A nanobody against a Marinimicrobium nucleotidyltransferase-like protein

The target is a nucleotidyltransferase-like protein from Marinimicrobium, or possibly one domain of it. The site is mostly helical, with some loop, and mixes aromatic, aliphatic and charged side chains. All structures and binding outcomes here are computed rather than measured.

Target sequence: MTNNDLDRLSAHLANRFPELEICALIGSRARGDAHPDSDWDFAIQWVKAPNDTWSTLTQTETLRLDLANWLSVPAEAIDLVELPTAGLAMRAAVAEEGLPLITRLPWFHFLSRTWRDLEEHYWNDVYAA

Starting nanobody: QVQLQESGGGLVQPGGSLRLSCAASGRTFDVFYDSWFRQAPGKEREFVATASLRHDRTFYADSVQGRFTVSRDNAKNTVYLQMNSLKPEDTAVYYCAIYGRSEGGIPLFYWGQGTQVTVSS

Predicted complex (target, then binder):
């Protein structure tokens, strides 16, 4: 995917999904080592709404279908990771290799929290042994 | 250990320009992001701009898009923030930060000392 393609996708997502506060391309497509048949992996975070799990599930499936249409791939080729429920290992992968398509404040708060948690986890493992 | 030193701050009139520099010294390995943040008195620190070294891309806060440009001189291990068309609301202490990984895989998060930018007539 070219930088122009990324800018177009970023603009599309910002217009279509105003409640999507984090979206980053991850996996082989972000690393640049994807095959044509590789999945499209994205890390996402929605603006938090109180007690609305059903709406979140609907938003995520709507996003999956929209990305599949935009990329001209089957919906099954779109793999979405919801960051609020991701473990530290997944958060680390996103922070290290993720290419942000939405570059608002929540993304940079996510980066800062994740790098601080990684530093703390690394030192706890080193000195706890 | 990494040391970050910002410079280039100062007092400027609205509409003016400044270029901030952030020089990194010491051992840095696999830097992923060179970032700029700012903090105005009484406000939380906020994102300004970042360069992603893994993707060769730059990103900007909406409030500075089109006015600020981040760049890097790899030979000098220095990051720049060119600030044009400055407004009073740009008044803040500006900080650089790096996110990355050292030799041996240790996660790094380093924060500079800050440089004051004041935009006032």
């Amino acid at each position: 995917m070219t930088n122009n393609d990324l800018d177009r996708l970023s603009a599309h997502l910002a217009n279509r999904f105003p409640e999507l506060e984090i979206c980053a391309l991850i996996g082989s497509r972000a690393r640049g080592d994807a095959h044509p048949d590789s999945d499209w992996d994205f890390a996402i975070q929605w603006v938090k709404a109180p007690n609305d799990t059903w709406s979140t599930l609907t938003q995520t499936e709507t996003l999956r279908l929209d990305l599949a249409n935009w990329l001209s791939v089957p919906a099954e080729a779109i793999d979405l990771v919801e960051l609020p429920t991701a473990g530290l290992a997944m958060r680390a992968a996103v922070a290290e290799e993720g290419l942000p398509l939405i570059t608002r404040l929540p993304w940079f708060h996510f980066l800062s929290r994740t790098w601080r948690d990684l530093e703390e986890h690394y030192w706890n493992d080193v000195y706890a042994a | 250990q990494v040391q970050l030193q910002e410079s280039g701050g100062g007092l400027v009139q609205p509409g003016g320009s400044l270029r901030l520099s952030c020089a990194a010294s010491g051992r840095t390995f696999d830097v992923f992001y060179d970032s700029w943040f700012r903090q105005a008195p009484g406000k939380e620190r906020e994102f300004v701009a970042t360069a992603s070294l893994r993707h060769d891309r730059t990103f900007y806060a909406d409030s500075v898009q089109g006015r600020f440009t981040v760049s890097r001189d790899n030979a000098k291990n220095t990051v720049y923030l060119q600030m044009n068309s400055l407004k009073p609301e740009d008044t803040a202490v500006y900080y650089c930060a790096i996110y990355g990984r050292s030799e041996g895989g240790i996660p790094l998060f380093y924060w500079g000392q800050g440089t004051q930018v004041t935009v006032s007539s």

Numbering runs sequentially along each chain, with no antibody scheme. In the starting model, the binder's CDR2 lies over target residues 97–103 and reaches the N-terminal helix. Its framework F37 and F47 cover target F108, CDR1 sits by target E96 and L111, and CDR3 follows the helix bearing target W115. Each round makes swaps in the incumbent, the best binder so far.

Round one is H55L + F59M in CDR2, a predicted step backward in binding. Binder H55 donates a hydrogen bond to the backbone of target E97 and rests on target L99, while binder F59 covers target P100 and T103. Leucine cannot make that bond and methionine lacks the flat ring, so either could be responsible. The variant has no reliable pose to inspect.

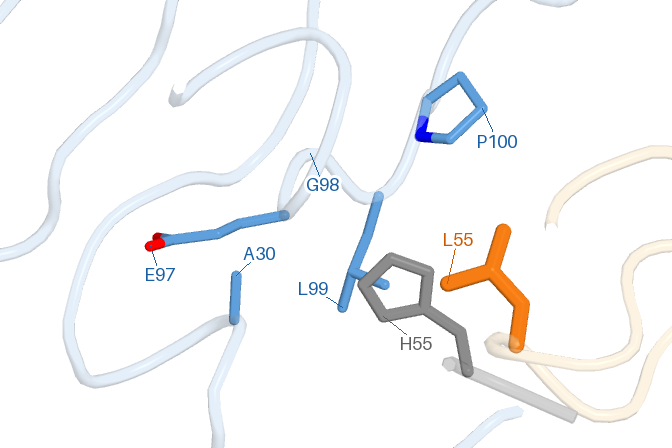
H55L near target E97, G98 and L99, with the old side chain gray, the new one orange and target residues blue. These views use one predicted model apiece and draw its polar contacts as dashes; the discussion ignores those that don't recur across predictions.

Round two builds Y33F + R101N, predicted to be a much weaker binder. In the incumbent, CDR1's Y33 hydrogen-bonds to the backbone of target G98 and leans on target L111, and CDR3's R101 forms a salt bridge with target E96. The swaps remove a hydroxyl and a charge, plausibly two polar anchors, and the model finds no convincing placement.

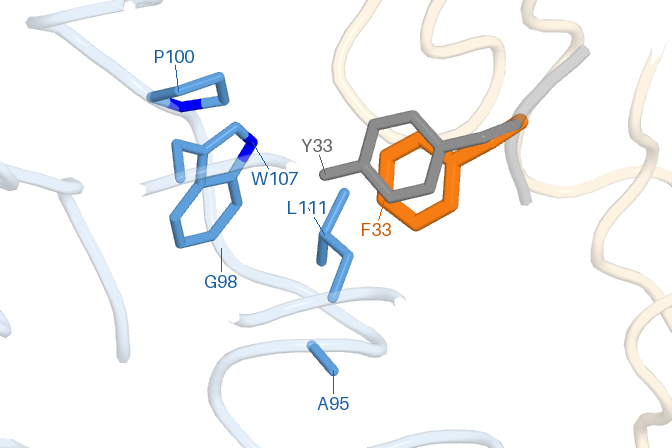
Y33F near target G98 and L111, with the variant laid onto the earlier design's pose.

Round three alters the binder by R57Q + L108V, and its predicted grip loosens sharply. Binder R57, in CDR2, lies along target N3 and L6 and pairs with D7, whereas binder L108, in CDR3, only grazes target W115 and E119. The pose becomes uncertain. I suspect the neutral glutamine, which cannot keep the salt bridge, though the valine may contribute.

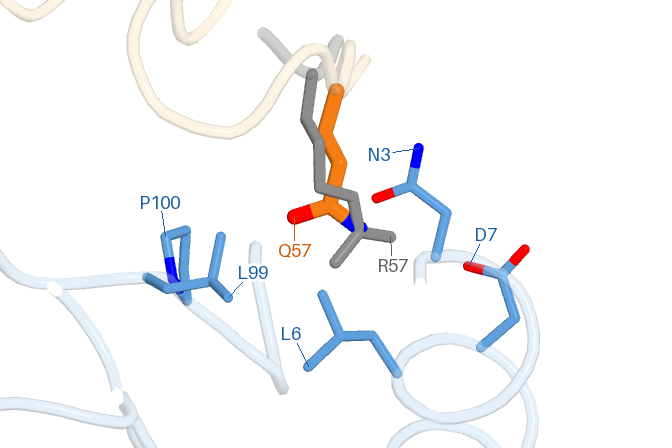
R57Q near target N3, L6 and D7.

Round four, R101N + L108I, is a step down from the incumbent in predicted binding, again without a dependable pose. Isoleucine keeps a lightly engaged position hydrophobic, while asparagine gives up the charge facing target E96. Two losses now share R101N, which suggests that the salt bridge matters.

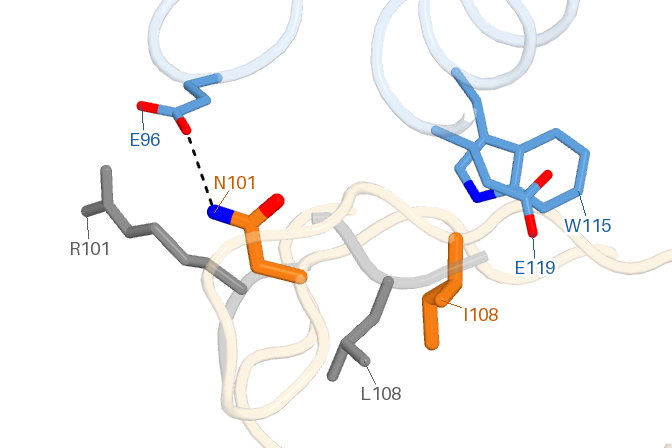
R101N + L108I near target E96, W115 and E119.

Round five builds D34M + T50Y, and the variant is predicted to be the stronger binder. In CDR2, T50 touches target F108, and the larger tyrosine reaches target P100 as well, a reasonable fit for a ring between nonpolar surfaces. CDR1's position 34 has no steady target contact as either residue. Nearby, binder Y33 gains contact with target A95, and both Y33 and binder R54 hydrogen-bond to the backbone of target E96. The credit cannot be divided, and both swaps enter the incumbent.

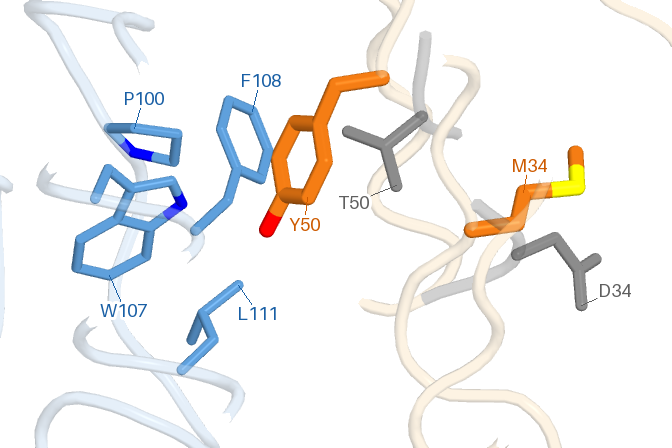
D34M + T50Y, with target P100, W107, F108 and L111.

Round six makes Y50T + S52I in CDR2, and the modelled grip tightens. Threonine at 50 goes back to touching only target F108, but I52 meets target P100, with which serine made no steady contact. Binder Y33 trades its contacts with target A95 and E96 for L111, and binder H55 gains a hydrogen bond to the backbone of target G98. Covering the proline seems useful, and position 52 may be the better place to do it from. The incumbent is now the start plus D34M + S52I.

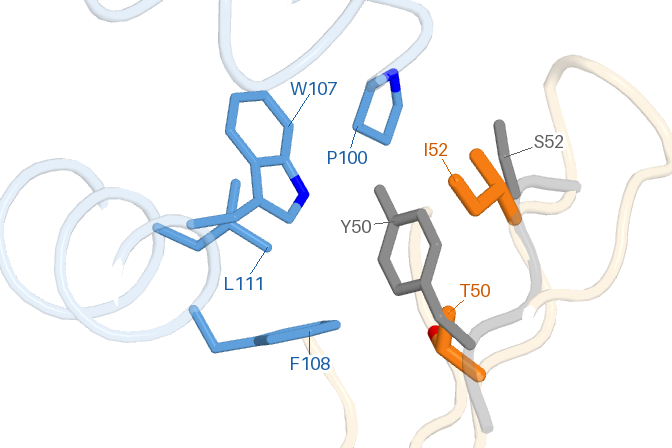
Y50T + S52I near target P100 and F108.

Round seven, S102T + E103S in CDR3, is a large improvement in predicted binding. Neither position touches the target steadily, before or after. Binder R57 gains packing against target N3, and binder L108 against target E119, but that hardly explains so large a change. Removing a negative charge may help near a site containing target E96, E97 and E119, or the loop may settle differently. Both swaps are carried forward.

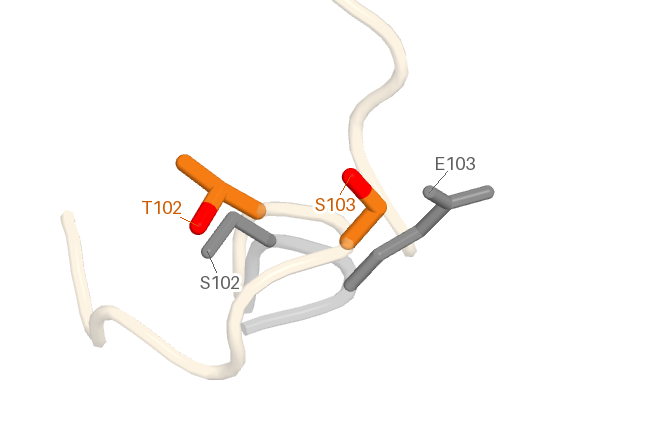
S102T + E103S, with no target residue close enough to be drawn.

Round eight builds R57H + R101N on this incumbent, giving a far weaker predicted binder with no trustworthy pose. Binder R57 now hydrogen-bonds to target N3 as well as pairing with D7, and binder R101 still pairs with target E96. Histidine is shorter and mostly neutral, and asparagine is uncharged, so both salt bridges are probably lost.

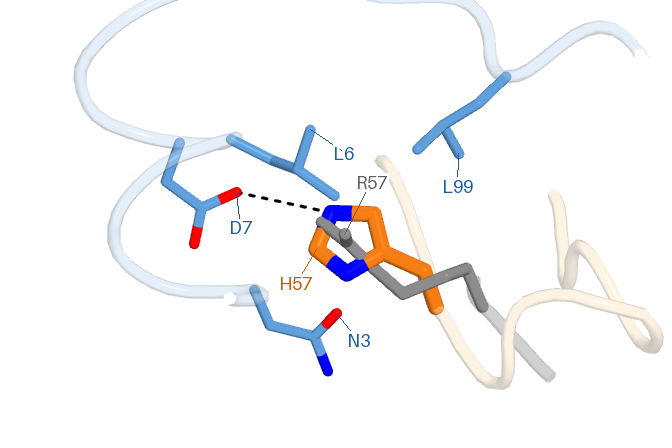
R57H near target N3, L6 and D7.

Round nine introduces R54E + R57S in CDR2, and the expected grip slackens greatly. Binder R54 rests against target E97, so glutamate would put like charges together, while serine at 57 is too short to replace arginine at target N3 and D7. With no settled pose for the variant, both explanations remain inferences.

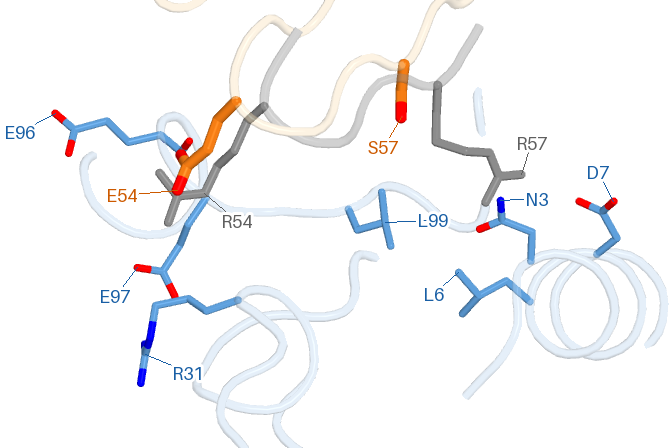
R54E + R57S near target N3, D7, E96 and E97.

Round ten, L108R + F109L in CDR3, is a long step backward in predicted binding. Binder L108 lies against target E119 and makes a backbone hydrogen bond to W115, and binder F109 spreads over target S112, W115 and R116. Afterward, R108 only brushes E119, despite the opposite charges, and L109 scarcely reaches S112. Binder F32 loses target E96 and W115, while binder Y33 shifts to target W107 and F108. The nanobody seems to reseat once its hold on the helix is disturbed.

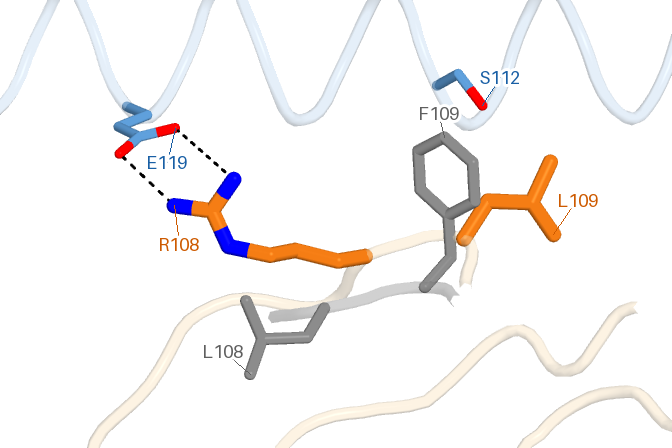
L108R + F109L near target S112 and E119, with the old binder laid onto the new pose.

Round eleven builds I52E + R54Y, predicted to bind much more weakly. Glutamate puts a charge where binder I52 covers the nonpolar target P100, and tyrosine removes the positive charge beside target E97. Both look chemically unfavorable, but the pose is too uncertain to say more.

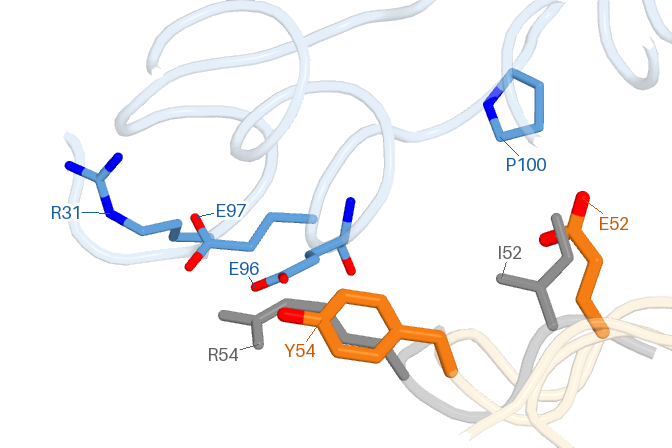
I52E + R54Y near target E96, E97 and P100.

Round twelve changes CDR3 by T102N + L108F, loosening the predicted grip a great deal. Position 102 stays clear of the target, and F108 in the binder keeps neither of leucine's contacts with target W115 and E119. Binder Y99 also loses packing on target S112, and binder I106 on target W123. Either swap may reshape the loop, and the extra bulk buys no contact.

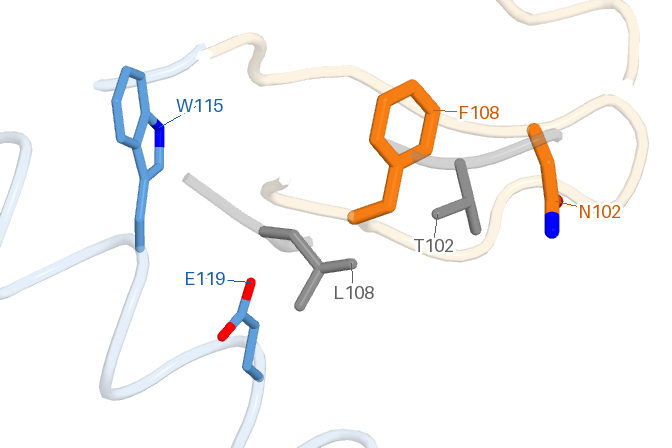
T102N + L108F, with target W115 and E119.

Round thirteen restores two starting residues with I52S + S103E, a large setback in predicted binding. Serine loses target P100, and although binder F59 picks it up, binder R54 leaves target E97, H55 loses its bond to target G98, and Y33 comes off target W115 while bonding to G98. Binder position 103 still makes no steady contact. So M34 and T102 are not enough, and I52, S103 or both appear to matter.

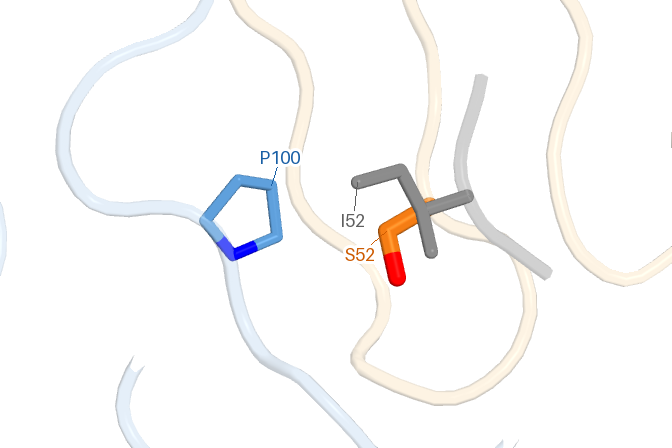
I52S beside target P100.

Round fourteen builds R54G + Y99F, a far poorer predicted binder that lacks a credible pose. Binder Y99, in CDR3, lies across target L111, S112 and W115 and hydrogen-bonds to S112. Phenylalanine keeps the ring but drops the hydroxyl, while glycine removes the side chain facing target E97 and may make CDR2 floppier. Either could account for the loss.

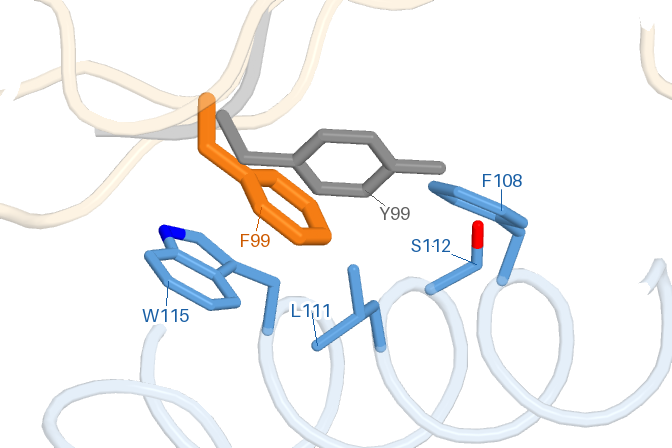
Y99F near target L111, S112 and W115, with the variant laid onto the earlier design's pose.

Round fifteen makes F32L + R101K, and the computed grip loosens severely. Binder F32, in CDR1, sits against target E96 and W115, whereas leucine only skims E96. Lysine keeps the salt bridge to target E96, so the lost ring is the likelier cause, though lysine is not cleared. Binder I106 and L108 also lose packing on target W123 and E119, respectively.

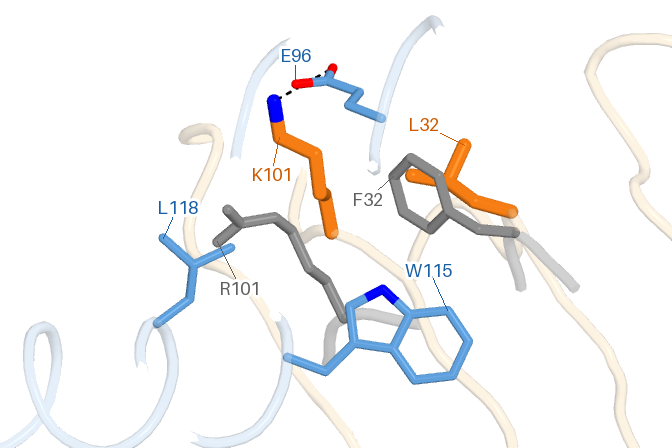
F32L + R101K near target E96, W115 and L118.

The best design is therefore the incumbent from round seven, carrying D34M + S52I + S102T + E103S. It is predicted to bind far better than the start, with a confidently modelled interface.

Final nanobody: QVQLQESGGGLVQPGGSLRLSCAASGRTFDVFYMSWFRQAPGKEREFVATAILRHDRTFYADSVQGRFTVSRDNAKNTVYLQMNSLKPEDTAVYYCAIYGRTSGGIPLFYWGQGTQVTVSS

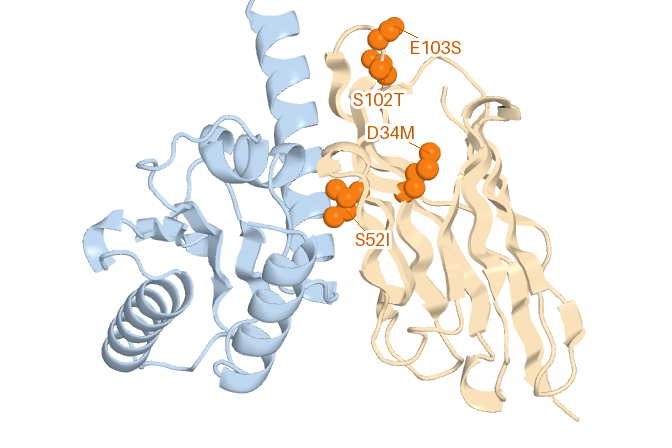
The final complex, with the target pale blue, the binder pale orange and side chains that differ from the start as orange spheres.

The predictions favor a binder that surrounds target W115 with aromatic rings at 32, 33, 99 and 109, with the tyrosines also offering hydrogen bonds to target S112 and the backbone around A95. Binder L108, P107 and I106 extend that hold along the helix, and framework F37 and F47, never varied, cover target F108. Over the target's 97–100 stretch, the models favor nonpolar I52 and F59 and a hydrogen-bond donor, H55. They also favor arginines at binder positions 54, 57 and 101, facing target E97, D7 and E96, and small neutral residues at binder 102 and 103.

They argue against neutralizing those arginines, adding acidic residues to CDR2 or binder position 103, trimming the rings or their hydroxyls, and replacing binder L108. Since every swap came with a partner, these preferences are firmer as a pattern than at any single position.